The target is a membrane protein from Bacteroidota, possibly just one domain of it.

Target sequence: MILIPNNKINSSTIINSSYGDTSTCAFVEVGVAYTVNLDRAIEVMRDEIMKHPLLIDHRTEEDKKKGFPEVIIRVINLGDSAITLRAWAWASSAATAYSMKCDLLKSVKERFDAENIEIPYPYLNVVNA

Starting binder sequence: GLSERERNAEIKLRRKLKVLKKLRKSPSYIDKKFLSEIAMSIPKSIGIKSKKELRDFLKENPKALKLYKEVMSQ

Structure prediction before any mutation:
């Protein structure tokens, strides 16, 4: 949220902060190799994200009643080298969401390394191309 | 017989179809929107640009045809 002062309404108006939800969803994405067990990768990724102190539970009461997890993780792409997973991780503001995303990109990678979940690197076609 | 390019395309197709099969069994791991987009993108990702090309490719590649029917026609 960016506040722009106004000559007539300076006191004001932080209307967004009074009436708006500042919660912000960070997209945390990682690629895993096609040989990886997706169930395991998703649960390890969720467990790692759930540890982050800036994560908030943005679920409605209906979501909780339906049994949705606090952190939704989905396959969003089947690329040439990797299956792309995206986690939707909510924070209380854009600034905290950005900070959390940066932390999680590192910690998820480190956790996948520790759990032997392969993150493939882009490969070069080195055969006389 | 298969050319080397066709063999590589067949391998890539089957690999992606196997993952898509798992995703259809566990829809909580994929948004329905992405599932549809991924399914539609698979032939294009291996260079197949039309339904006729896909049909002709699958006729020449029986293992891929079998898996395609299991995953895409259900």
């Amino acid at each position: 949220m960016i506040l722009i002062p106004n000559n007539k309404i300076n006191s004001s108006t932080i209307i967004n902060s009074s009436y708006g939800d500042t919660s912000t969803c960070a997209f945390v994405e990682v690629g895993v190799a096609y040989t990886v067990n997706l169930d395991r990768a998703i649960e390890v990724m969720r467990d790692e994200i759930m540890k982050h102190p800036l994560l908030i539970d943005h679920r409605t009461e209906e979501d909780k009643k339906k049994g949705f997890p606090e952190v939704i993780i989905r396959v969003i792409n089947l690329g040439d080298s990797a299956i792309t997973l995206r986690a939707w991780a909510w924070a209380s503001s854009a600034a905290t969401a950005y900070s959390m995303k940066c932390d999680l990109l590192k910690s998820v990678k480190e956790r996948f390394d520790a759990e032997n979940i392969e993150i493939p690197y882009p490969y070069l076609n080195v055969v006389n191309a | 017989g298969l050319s080397e390019r066709e063999r590589n395309a067949e391998i890539k197709l089957r690999r992606k179809l196997k993952v898509l099969k798992k995703l259809r069994k566990s829809p909580s791991y994929i948004d329905k929107k992405f599932l549809s987009e991924i399914a539609m993108s698979i032939p294009k990702s291996i260079g197949i640009k039309s339904k006729k090309e896909l049909r002709d490719f699958l006729k020449e590649n029986p293992k891929a045809l079998k898996l395609y029917k299991e995953v895409m026609s259900q």

All structures and binding effects described here are computed, and none has been measured.

The first round makes S28E in a binder loop, and association is predicted to be favored over the starting design. S28 makes a backbone hydrogen bond to the target's R74, whereas E28 sits near the like charge of the target's D39. That should be unfavorable, so the contacts don't explain the gain. This variant becomes the reference, the best design so far, on which further changes are built.

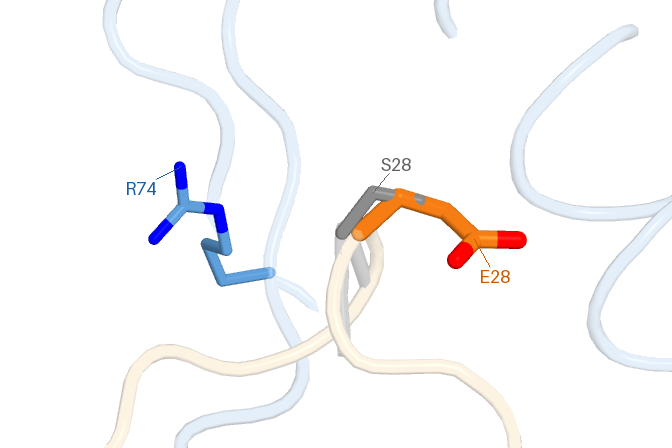
S28E beside the target's R74, with the old side chain in gray, the new one in orange and target residues in blue. Dashes in these pictures mark polar contacts in a single prediction; a bond that most other predictions lack is treated as absent in the text.

Predicted binding after L23M, in the binder's first helix, is much weaker. L23 rests against V75 on a target strand, but with methionine the binder has no reliable placement. A branched leucine probably fits here better than a longer, more flexible chain.

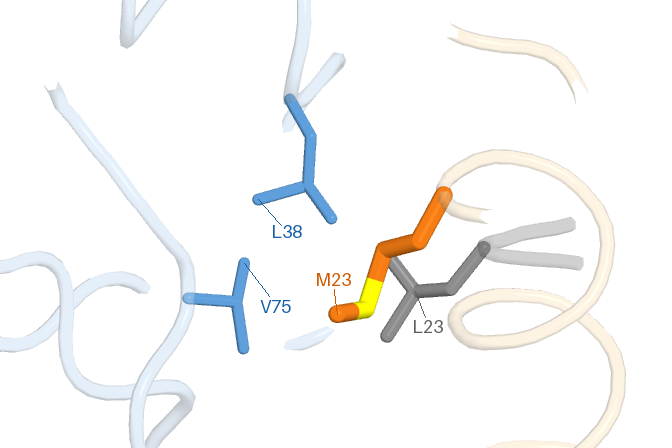
L23M with the target's L38 and V75.

The computed effect of I30V, in the loop, is neutral. Both residues only graze the target's R74 and V75, so the missing methyl seems to matter little. The binder's K16 loses a hydrogen bond to the backbone of the target's L78, at no apparent cost. The reference keeps I30.

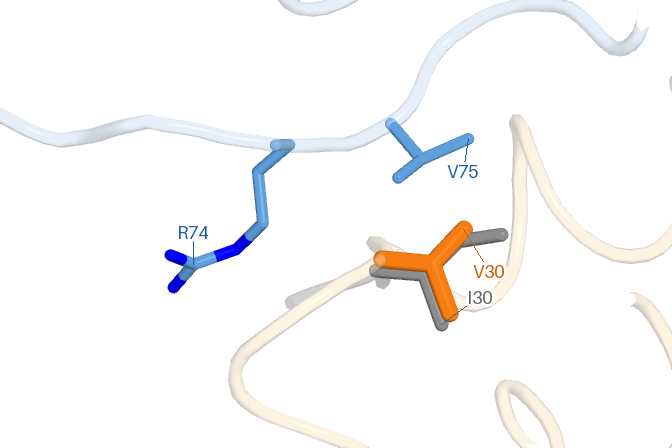
I30V with the target's R74 and V75.

With L23W, modelled association is strongly disfavored relative to the reference. Leucine's contact with the target's V75 gives way to an uncertain binding mode. Since methionine also fares badly, the site likely needs leucine's shape as well as its hydrophobicity.

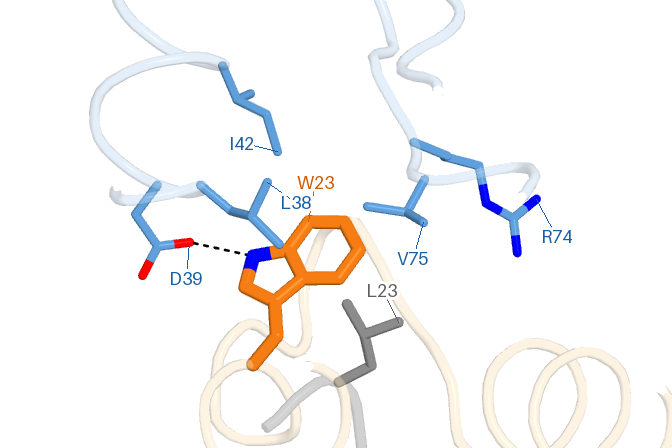
L23W with the target's L38, D39, I42, R74 and V75.

Binding after Y29E is expected to be weaker. This loop tyrosine lies against D39 and I42 on a target helix, hydrogen-bonds to D39, and pairs its backbone with the target's V75. The variant cannot be placed with confidence, plausibly because glutamate removes the ring and brings negative charge toward D39.

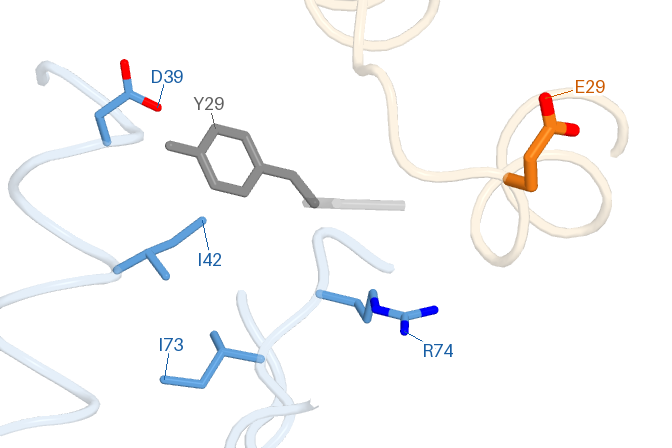
Y29E overlaid on the reference pose, with the target's D39, I42, I73 and R74.

S26I has a positive effect on predicted binding. Neither residue at this loop position touches the target consistently, so the interface offers no explanation, although a β-branched side chain might restrict the loop usefully. The reference is now S26I/S28E.

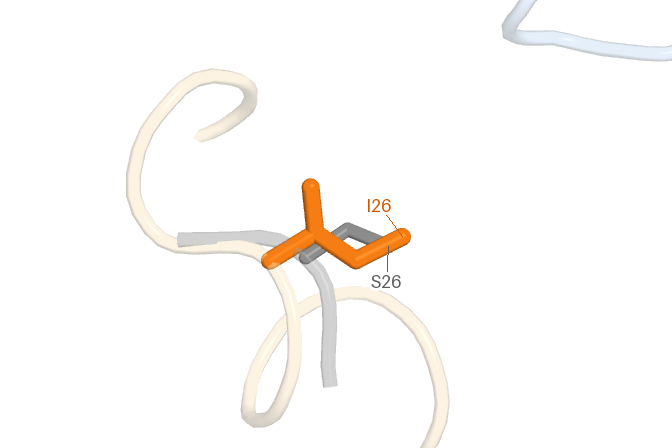
S26I, with no target residue near enough to show.

For the binder carrying K16I, computed association falls far below the reference. K16, in the first helix, lies against the target's Y34 and L78, and the variant has no well-defined pose. Lysine's long aliphatic stem may cover these residues in a way that a short, branched chain cannot.

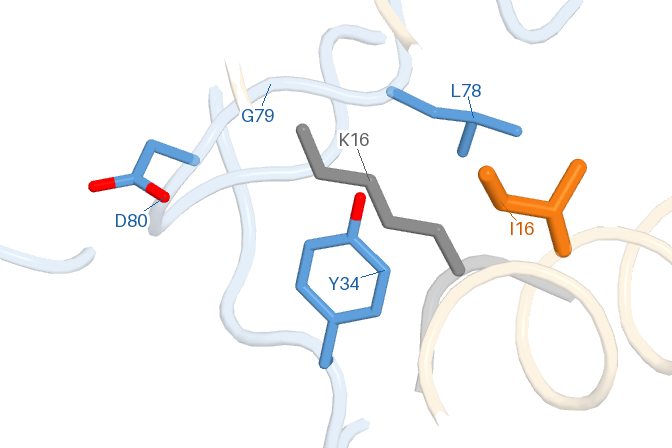
K16I with the target's Y34, L78, G79 and D80.

Predicted binding after I30M is much weaker. Isoleucine only brushes the target's R74 and V75, yet methionine leaves the binder's placement uncertain. Given that valine is tolerated, β-branching may help shape the loop next to Y29.

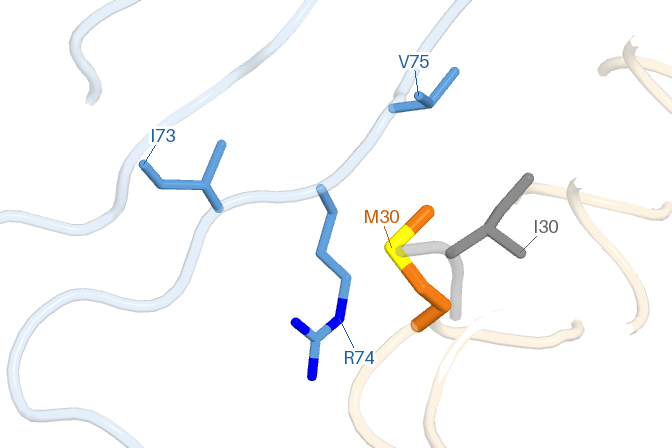
I30M overlaid on the reference pose, with the target's I73, R74 and V75.

The modelled effect of I38V, in the binder's second helix, is strongly negative. I38 sits on the target strand at I76, N77 and L78, and with valine no dependable pose emerges. Here the extra methyl is probably needed to reach the strand.

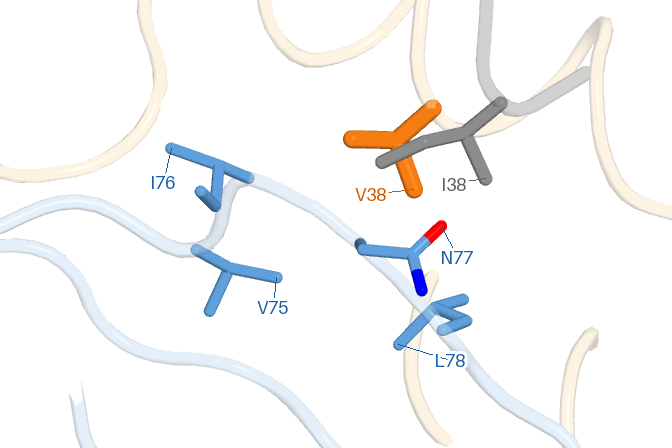
I38V with the target's V75, I76, N77 and L78.

With F34D, also in the second helix, predicted association is strongly favored over the reference. The phenylalanine leans on the target's I76 and W88, while aspartate scarcely reaches V75 and I76. The binder's D31 also loses its salt bridge to the target's R74, and its I38 comes off I76. These losses don't account for the gain, though they suggest that the aromatic contact is dispensable. The reference becomes S26I/S28E/F34D.

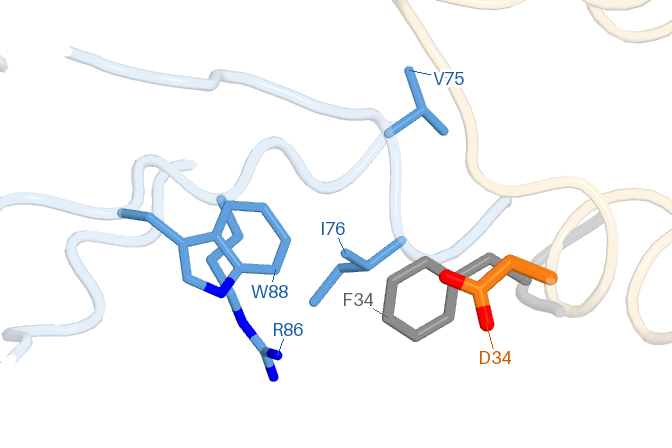
The binder's F34D with the target's V75, I76, R86 and W88.

Binding after K16I, tried on this new reference, is computed to be much weaker. Isoleucine still meets the target's Y34 and L78, as lysine does, but the binder shifts. Touching the same residues seems insufficient, and lysine's reach or charge may help set the pose.

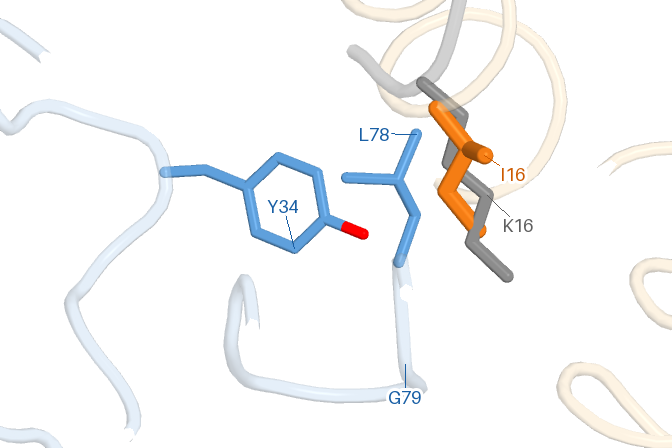
K16I with the target's Y34, L78 and G79.

V19F, in the first helix, has a strongly negative predicted effect. Both side chains contact the target's Y34, L78 and I83, but the surroundings rearrange. The binder's K16 gains hydrogen bonds to the backbone of the target's G79 and D80, and its L20 meets L78. Meanwhile the binder's K12 loses its salt bridge to D80, R15 comes off Y34, and I38 leaves N77. I read this as a ring too bulky for a site that suits valine.

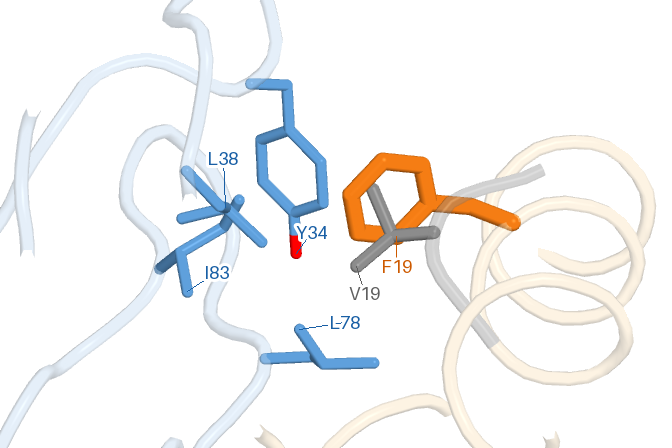
V19F with the target's Y34, L38, L78 and I83.

For the Y29P binder, modelled association is heavily disfavored. Tyrosine now covers the target's L38 as well as D39 and I42, and keeps its hydrogen bonds to D39 and V75. With proline the pose is unresolved. Like glutamate it lacks the aromatic ring, and it also has no backbone NH, which may disrupt pairing with V75.

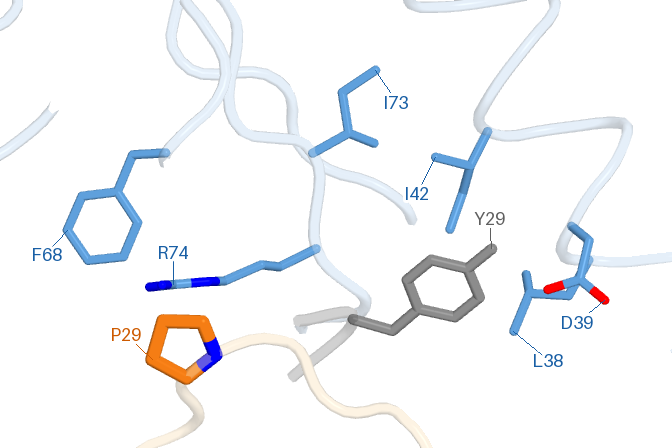
Y29P overlaid on the reference pose, with the target's L38, D39, I42, I73 and R74.

Predicted binding after I30V, repeated on the current reference, is about the same. Either residue just skims the target's R74 and V75. The binder's K22 picks up the target's L38, and its D31 regains the salt bridge to R74, without evident benefit. I30 stays.

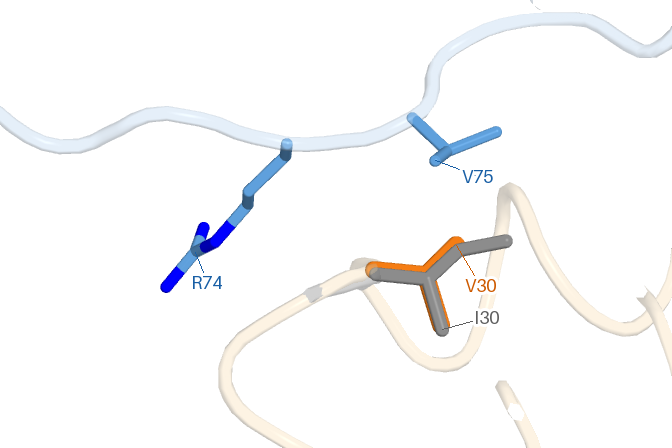
I30V with the target's R74 and V75.

The computed effect of K25E, in the first helix, is neutral. Neither residue has a lasting target contact, which probably explains why reversing the charge is tolerated. The binder's K22 again gains contact with the target's L38, and the reference is unchanged.

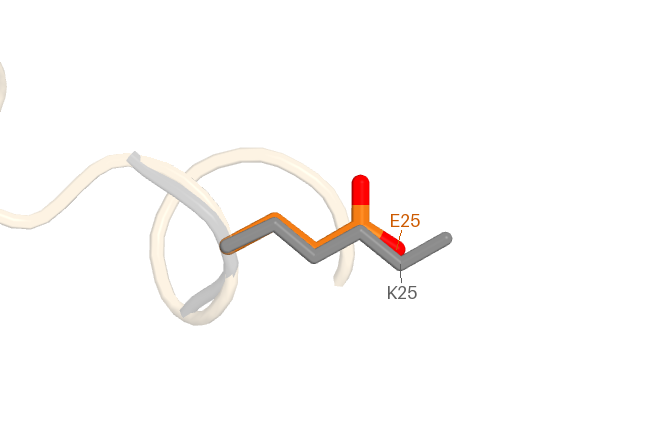
K25E, with no target residue within drawing range.

With K12E, earlier in that helix, association is predicted to be far less favorable than for the reference. Lysine forms a salt bridge with the target's D80, whereas glutamate holds no contact and the binder moves. Its V19 leaves the target's L78 and I83, and its I38 leaves N77. New contacts from the binder's K16 to the G79 backbone, L20 to L78 and L23 to L38 don't compensate. Turning attraction to D80 into repulsion likely unseats the helix.

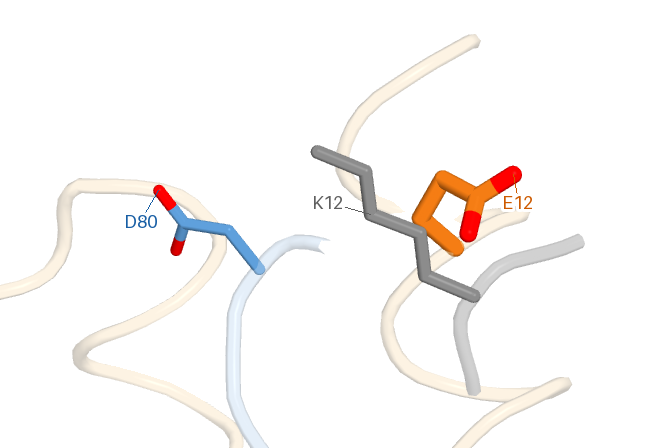
K12E with the target's D80.

Binding after K22R is expected to be essentially the same. This first-helix lysine forms a salt bridge with the target's D39, which arginine hardly contacts. Either the bridge contributes little or a nearby positive charge is enough. K22 is retained.

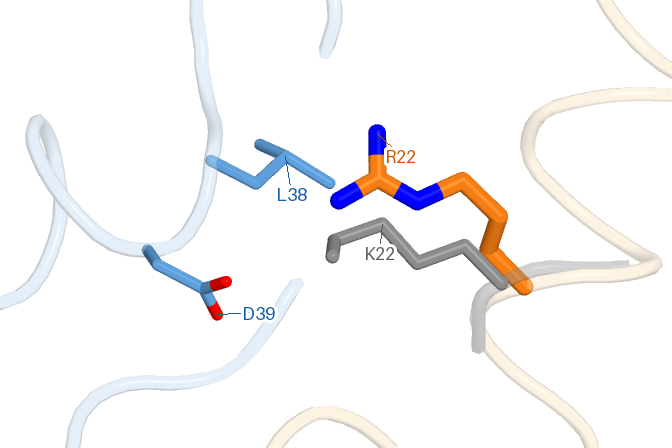
K22R with the target's L38 and D39.

The best design overall is S26I/S28E/F34D, which has a confidently modelled interface and is predicted to bind much more strongly than the start.

Final binder sequence: GLSERERNAEIKLRRKLKVLKKLRKIPEYIDKKDLSEIAMSIPKSIGIKSKKELRDFLKENPKALKLYKEVMSQ

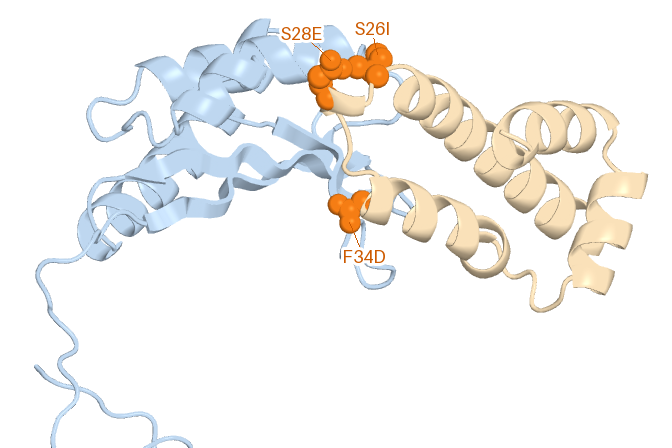
The final complex, with the target in pale blue, the binder in pale orange and the side chains that differ from the start as orange spheres.

The predictions favor a binder that fits closely over the target's Y34, L78 and I83 and along its V75 strand. On the binder, that means a small valine at 19, a long lysine at 16, leucine at 23 and isoleucine at 38. Position 12 prefers a positive charge facing the target's D80, while R15, never varied, rests on Y34 and hydrogen-bonds to the D80 backbone. Position 29 wants tyrosine, covering the target's L38, D39 and I42 and hydrogen-bonding to both D39 and the V75 backbone.

Around this core, the models prefer I26, E28 and especially D34 on the binder, for reasons the contacts leave open. They tolerate lysine or arginine at 22, either charge at 25, and isoleucine or valine at 30. They disfavor an acid at 12 or 29, proline at 29, isoleucine at 16, an aromatic ring at 19 or 23, methionine at 23 or 30, and shortening the side chain at 38.